The target is a NUMOD4 domain-containing protein from Bacteroidota.

Target sequence: MENIHQKLTGEIWKPMIIKDMPDNKDYDISNYGRVKSFKTNKEAGAIINGSILKGYKILNLKDSNGRSTKYVHKLVAENFIPKENDLQIYVIHLDFDKSNNHVENLKWVTRTTMFAHQKINPNYKRGTINYSKLTETEVIRLKLKLKRGKFKLYKLAKEFGITHTQLNRIRSGENWGHVKID

Starting binder sequence: MKEKVEYVKTPDGIHFIVTAYGSDLAEAEYEYDGELYTFSLPLDGEVENIEEVIKELVAFIKFMFQ

Computed backbone of the complex, before any changes:
């Protein structure tokens, strides 16, 4: 079955301009961030969904250097949104929803504005590390793994639910120094 | 997509863990004042290597906490 082309209110399609492939005519892009490929069906095209990388919608497109990952929000901005100046090199999601690639949710911004926008992101994770959650048994297990030396320290910290700083304090004996292994 | 994970220590004392997903996205885990911050920067292919990723994350950490 061919893709069923749902009509979206106010959707506008145009030939997609890809910065490093300006002569490529294989794709259309919409102001909703949908992308159509004409590689297989040259008349009707087919909407390609891509994949998600940490909330960002991405496409794996082939260029002269092989395949490259393209961010849908960047593609929409490059095709639909003029820059005010050359310092605006980042594209932000105004509502912080990385899956919402509608042109009205995207804006070219400077690096400083991008930093300020990210600082107020409500999805910004902040956690208080609970150092008291380790039991003596867990510390013994952790110290045995440290003695063996087979594991990268950041993986050990993640496994035991502690930070790198907390792990270093255990390694040095500053914390849990009374726990001995042999 | 192949991820790389590194521990970063800058000469001026900034310590964090970076996870890079090629040249497309980076996440950082940074401990400040007893709290763990996890954040990401959209790189969208504008950086070419892990050193540039680290540079941008260090700049963001300084912006956030200094």
């Amino acid at each position: 079955m061919e893709n069923i082309h749902q009509k979206l209110t106010g959707e506008i399609w145009k030939p997609m301009i890809i910065k490093d492939m300006p002569d490529n005519k294989d794709y259309d892009i919409s102001n909703y961030g949908r992308v159509k490929s004409f590689k297989t069906n040259k008349e009707a095209g087919a909407i390609i969904n891509g994949s998600i990388l940490k909330g960002y919608k991405i496409l794996n497109l082939k260029d002269s250097n092989g395949r490259s990952t393209k961010y849908v929000h960047k593609l929409v901005a490059e095709n639909f949104i003029p820059k005010e100046n050359d310092l605006q090199i980042y594209v932000i999601h105004l509502d912080f929803d990385k899956s919402n690639n509608h042109v009205e949710n995207l804006k070219w911004v400077t690096r400083t504005t991008m930093f300020a926008h990210q600082k107020i992101n409500p999805n910004y994770k902040r956690g208080t590390i609970n150092y008291s959650k380790l039991t003596e048994t867990e510390v013994i297990r952790l110290k045995l793994k440290l003695k063996r030396g087979k594991f990268k320290l950041y993986k050990l910290a993640k496994e035991f639910g502690i930070t790198h700083t907390q792990l270093n304090r255990i390694r040095s004996g500053e914390n849990w120094g009374h726990v001995k292994i042999d | 997509m192949k991820e790389k994970v590194e521990y970063v220590k800058t000469p001026d004392g900034i310590h964090f863990i970076v996870t890079a997903y090629g040249s497309d996205l980076a996440e950082a885990e940074y401990e400040y004042d007893g709290e763990l911050y996890t954040f990401s920067l959209p790189l969208d292919g504008e950086v070419e290597n892990i050193e540039e990723v680290i540079k941008e994350l260090v700049a963001f950490i300084k912006f956030m906490f200094q």

All structures and binding effects described here were predicted by computation, and none was measured.

Trial 1 made the edits E35->S, in the binder's fourth strand, and E46->Y, in a loop. They were predicted to be tolerated, with no real change from the starting design. Two negative charges were removed, but neither version had a reliable placement on the target, so there were no contacts to compare. The starting design remained the template.

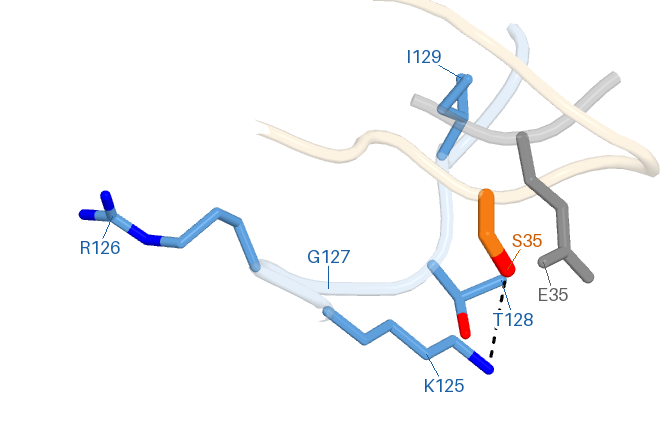
E35->S near target K125, R126 and I129; in the close-ups, old side chains are gray, new ones orange and target residues blue. These views use one predicted model apiece and draw its polar contacts as dashes; the description keeps to bonds found in a majority of the models.

Trial 2 combined Y21->W in the second strand with F60->I in the helix, and the modelled interface deteriorated. One aromatic side chain grew and another became a branched aliphatic one. With the binding geometry still uncertain, the loss could not be traced to either.

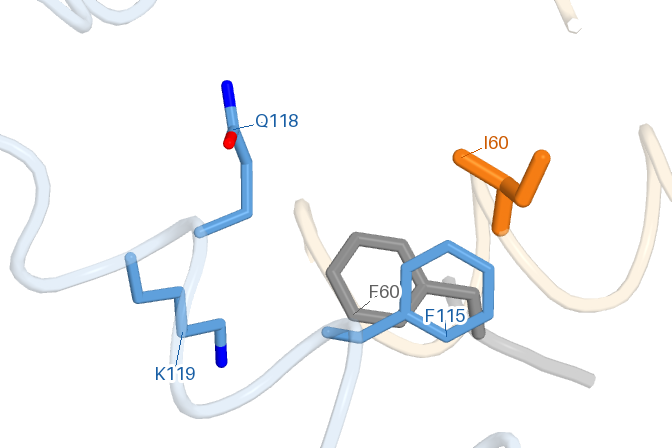
F60->I beside target F115, Q118 and K119.

Trial 3 introduced Y7->N in the first strand, L36->I and Y37->I in the fourth, and F60->R in the helix. The set was computed to be unfavorable. It removed three aromatic rings, which can supply broad packing surfaces, but no dependable model of the complex showed whether that mattered.

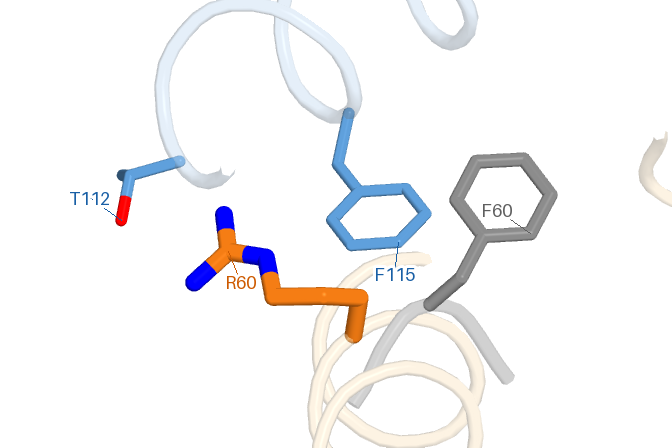
F60->R with target T112 and F115, the old binder overlaid on the new pose.

Trial 4 changed L36->I, Y37->W and L41->F in the fourth strand and L43->M in the following loop, which was predicted to weaken binding. These edits kept the stretch hydrophobic and added bulk overall. The binder again found no convincing position, leaving the result unexplained.

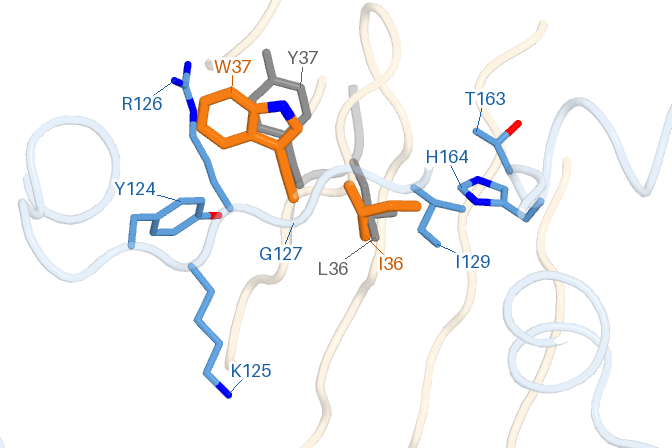
L36->I and Y37->W near target Y124, K125, R126 and H164.

Trial 5 made the single edit F16->L in the second strand and left the modelled interface essentially unchanged. Trading the ring for a smaller hydrophobic group did not settle the docking, and the template stayed as it was.

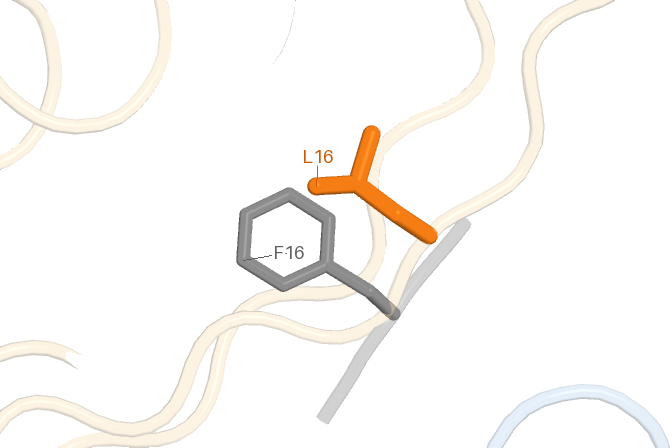
F16->L, with no target residue near enough to be drawn.

Trial 6 made the single edit T38->V in the fourth strand, and the modelled interface improved. The binder now took up a defined position, with V38 against target R126. Valine has nearly the shape of threonine but carries a methyl in place of the hydroxyl. It may have suited the nonpolar part of the arginine side chain better, although one contact hardly explains the settling of a whole complex. This design became the template.

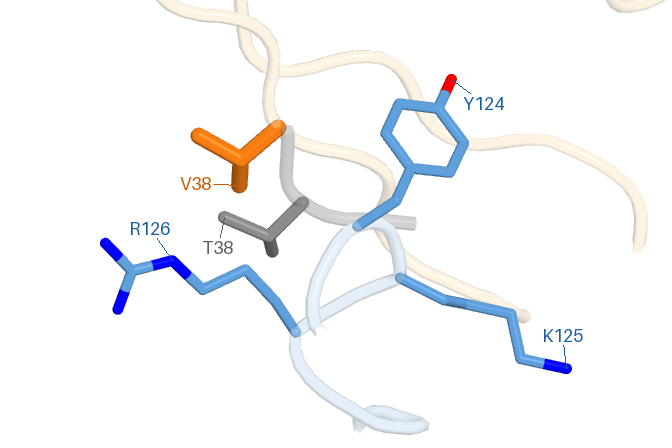
T38->V beside target Y124, K125 and R126.

Trial 7 tested L25->S in the third strand, an edit predicted to be severely damaging. Binder L25 had nestled against target L53, K54 and Y56, and with serine the binder lost its defined placement. Because this edit came alone, it gave direct evidence that the position mattered. A leucine, a tyrosine ring and the carbon chain of a lysine form a largely nonpolar patch, which a small polar side chain probably could not cover.

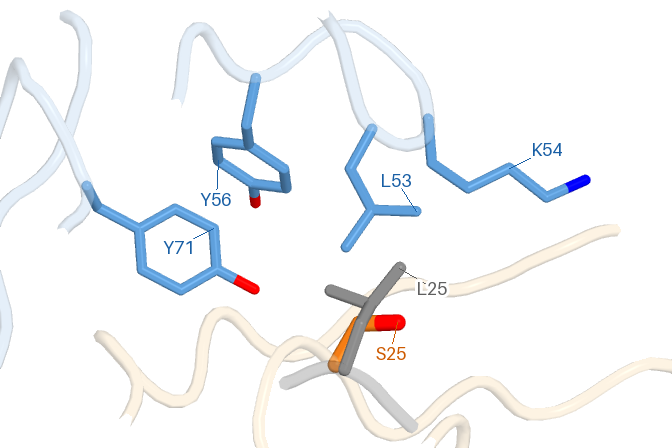
L25->S overlaid on the template's pose, with target L53, K54, Y56 and Y71.

Trial 8 paired E29->F in the third strand with L43->R in a loop, and the modelled interface deteriorated sharply. Binder E29 had only grazed target K158, and binder L43 had only brushed target Y71, yet the variant no longer docked reliably. Such light contacts do not explain the size of the loss. Removing an acid and adding a base may have been a poor match for a surface rich in lysine and arginine.

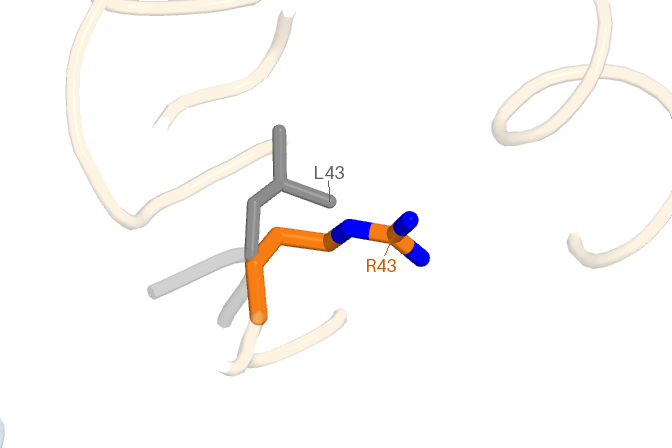
L43->R overlaid on the template's pose, with no target residue close enough to show.

Trial 9 brought together E31->S in the third strand, Y37->L in the fourth, and F63->Y and M64->W in the helix. It was computed to be highly unfavorable. Binder E31 had rested on target T163 and hydrogen-bonded to T165, while binder Y37 lay against target Y124 and K125. In the helix, F63 had met target F115, A116 and K119, and M64 had met target K119 and Y124. The variant had no trustworthy pose. Shrinking two contacting side chains while enlarging two others could have spoiled the fit in several places.

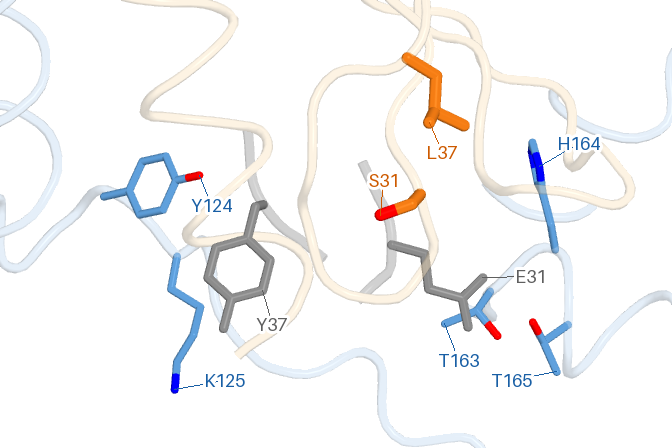
Y37->L and E31->S overlaid on the template's pose, with target Y124, K125, T163 and T165.

Trial 10 made H15->E in the second strand, V38->F and S40->D in the fourth, and F63->Q in the helix. Together they were predicted to strengthen binding greatly. Binder H15 had lacked a lasting contact, whereas E15 formed a salt bridge with target R148. Binder S40 had merely skimmed target Y56 and K98. D40 packed against and hydrogen-bonded to that tyrosine, formed a salt bridge with the lysine, and made a hydrogen bond involving backbone with target Q118. Binder F38 lay on target Y124 where valine had met R126, and Q63 gave up the phenylalanine's helix contacts.

The binder also shifted, bringing its Y37 onto target K119 and its F39 onto target F115 and K119, while its V5 and Y7 left target Y154 and H164. Placing carboxylates beside basic residues is a plausible source of the gain, but no edit was isolated. All four were carried into the new template.

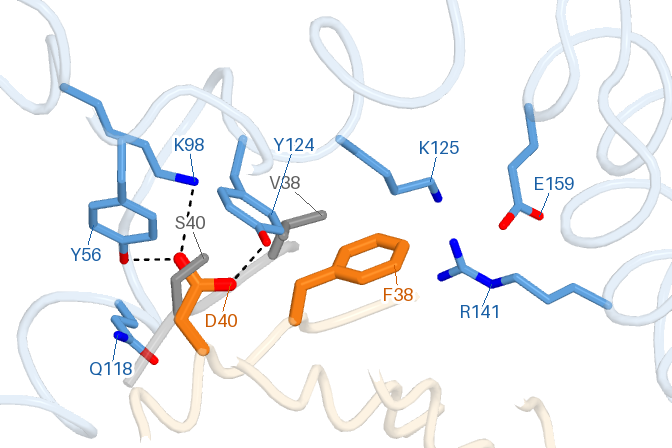
S40->D and V38->F with target Y56, K98, Q118 and Y124.

Trial 11 combined E27->Q in the third strand with the reversion F38->V, and the pair was predicted to be advantageous. Binder E27 had formed a salt bridge with target R141, whereas Q27 only lightly touched target K54. Valine at binder position 38 still reached target Y124, so that contact did not require a ring. Elsewhere, binder E46 no longer sat close to target E78. Relief of that repulsion may have helped, but the contacts do not clearly explain a gain that came with the loss of a salt bridge. This variant became the template.

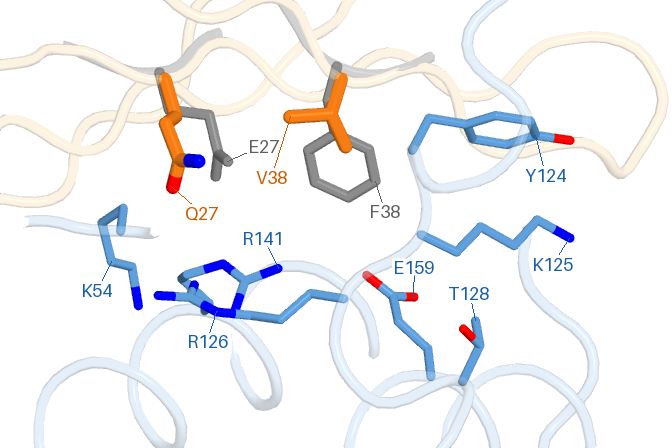
F38->V and E27->Q with target K54, Y124 and R141.

Trial 12 introduced G22->N in a loop and V53->A in the helix, and was predicted to weaken binding substantially. Binder G22 had made no persistent contact, and N22 only just reached target L53. Binder V53 had packed against target R111, but alanine merely brushed R111 and F115. Binder L36 moved from target E159 to R126, and binder P42 and D44 lost their packing on target Y71 and K74. Either a gap left by the smaller side chain or a loop strained by losing glycine could have loosened the fit.

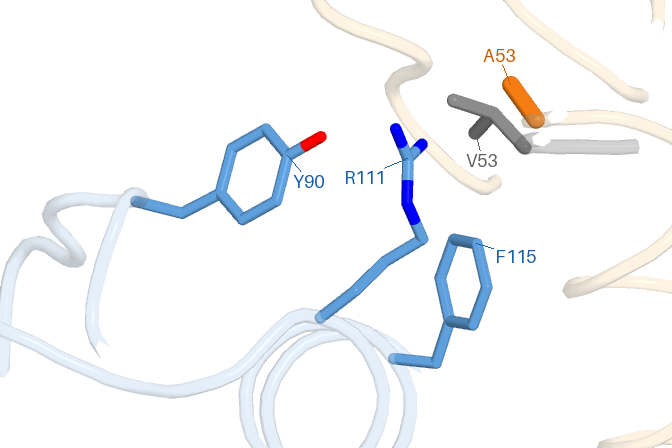
V53->A beside target Y90, R111 and F115.

Trial 13 made E3->D, Q27->L, E35->D and Y37->L across the first, third and fourth strands. The modelled interface deteriorated markedly. Binder D3 kept the glutamate's hydrogen bond and packing with target T137, while positions 27 and 35 lost only faint contacts with target K54 and K125. Binder Y37 had lain against target K119, but leucine met Y124 instead, and binder F39 and F65 also came away from K119. New contacts with target T137, E138 and L144 did not compensate. The loss of three aromatic contacts with one lysine is a reasonable, though unproven, explanation.

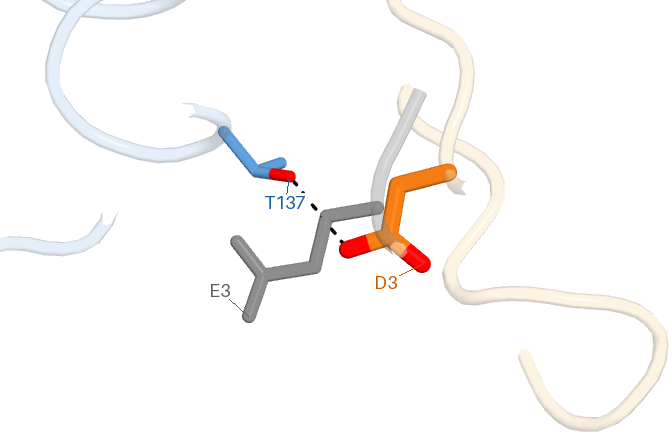
E3->D next to target T137.

Trial 14 paired I17->K in the second strand with D24->Y in the third, a combination predicted to be very damaging. Binder I17 had packed against target K145, whereas K17 held no stable contact, perhaps because like charges repel. Binder Y24 preserved the packing on target T69 and the backbone hydrogen bond with Y71, but lost the aspartate's hydrogen bond to T69. The binder shifted and gained hydrogen bonds to target T163 and I129. In exchange, its E3 lost the bond to target T137, and its V5 left target I140 and R141.

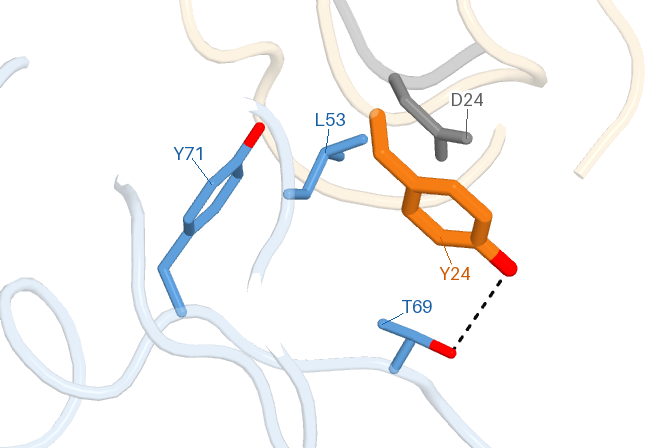
D24->Y with target L53, T69 and Y71.

Trial 15 changed V5->N in the first strand, D44->G in a loop, and L57->N and F60->P in the helix. This was computed to be strongly unfavorable. Binder V5 had sat against target I140, R141 and L144, and binder D44 had formed a salt bridge with target K74. Binder L57 and F60 had both covered target F115, with F60 also reaching A116 and K119. No credible docking survived. The edits removed nonpolar surface and a charge pair at once, and proline may also have broken the helix.

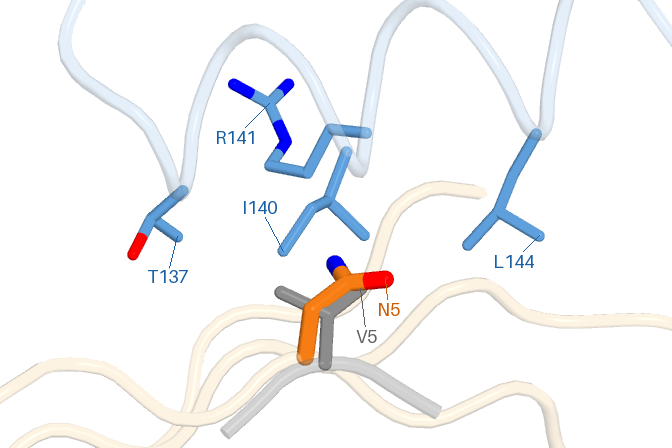
V5->N overlaid on the template's pose, with target T137, I140, R141 and L144.

Trial 16 made I17->A in the second strand, V38->F and D40->E in the fourth, and F60->L in the helix. It was predicted to weaken binding considerably. Binder E40 retained all the aspartate's partners and added target Y124, while F38 lost the valine's hold on that tyrosine. Binder position 17 moved from target K145 to H164, and position 60 left target F115, A116 and K119 for R111. As the binder shifted, its first strand lost contacts with target T137, I140 and R141 and met Y154 and N168 instead. A richer set of contacts at one residue evidently could not offset the changes elsewhere.

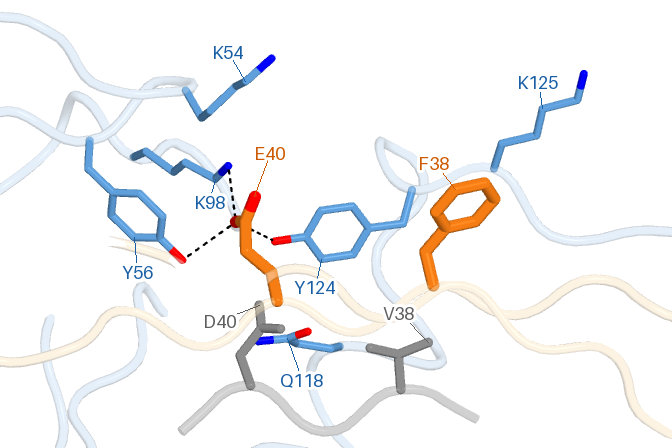
D40->E and V38->F with target Y56, K98, Q118 and Y124.

Trial 17 combined Q27->D in the third strand with E56->W in the helix, and the modelled interface deteriorated greatly. Binder D27, like the glutamine, made only glancing contact with target K54. Binder E56 had both packed against target R111 and formed a salt bridge with it, and tryptophan kept only the packing. Binder E48 picked up a salt bridge to R111, but binder V53 lost its contact there. This suggests that the arginine was better served by a slender acid beside a valine than by a bulky ring, though the edit at position 27 may have contributed.

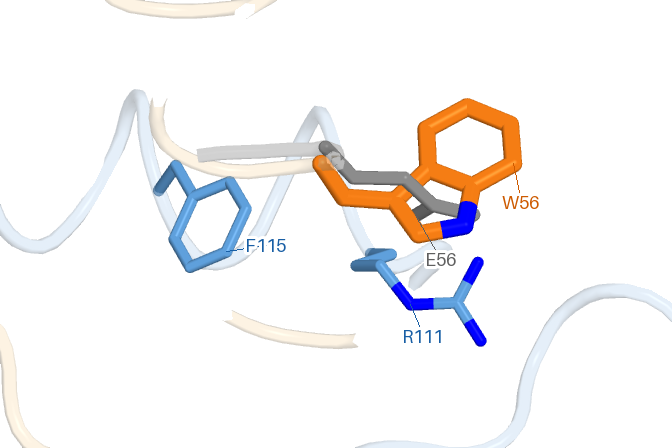
E56->W with target R111 and F115, the old binder overlaid on the new pose.

The best design overall was the template from trial 11, which differed from the start by H15->E, E27->Q, T38->V, S40->D and F63->Q. It had a confidently modelled interface and was predicted to bind far better than the starting design.

Final binder sequence: MKEKVEYVKTPDGIEFIVTAYGSDLAQAEYEYDGELYVFDLPLDGEVENIEEVIKELVAFIKQMFQ

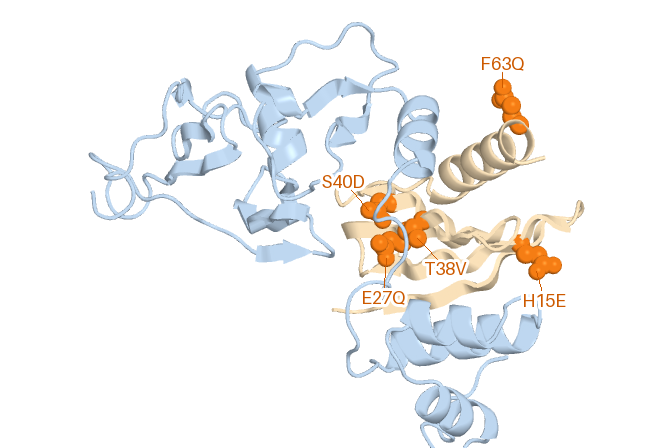
The whole final complex, with the target pale blue, the binder pale orange and side chains that differ from the start as orange spheres.

Against this target, the predictions favored hydrophobic packing bordered by acidic side chains. The best-isolated preferences were leucine over serine at binder position 25, facing target L53, K54 and Y56, and valine over threonine at position 38, which finally faced target Y124.

The remaining preferences were inferred from contacts and grouped edits. Target F115 and K119 drew large nonpolar or aromatic side chains, supplied by binder Y37, F39, L41, L57, F60, M64 and F65. Binder V5 covered target I140, R141 and L144, binder I17 lay on target K145, and binder V53 on target R111. Among the acids, binder D40 joined target Y56, K98 and Q118, while binder E15, E29, D44 and E56 paired with target K150, R141 and K145, K74, and R111, respectively. Binder E3 and D24 offered hydrogen bonds to target T137 and T69.

The predictions disfavored variants that shrank the packing residues or made them polar, put proline in the helix, placed a lysine opposite target K145, or replaced the contacting acids at binder positions 24 and 56 with bulky rings. They did not require every possible contact, since the best design had given up both the packing of binder F63 and the salt bridge of binder E27.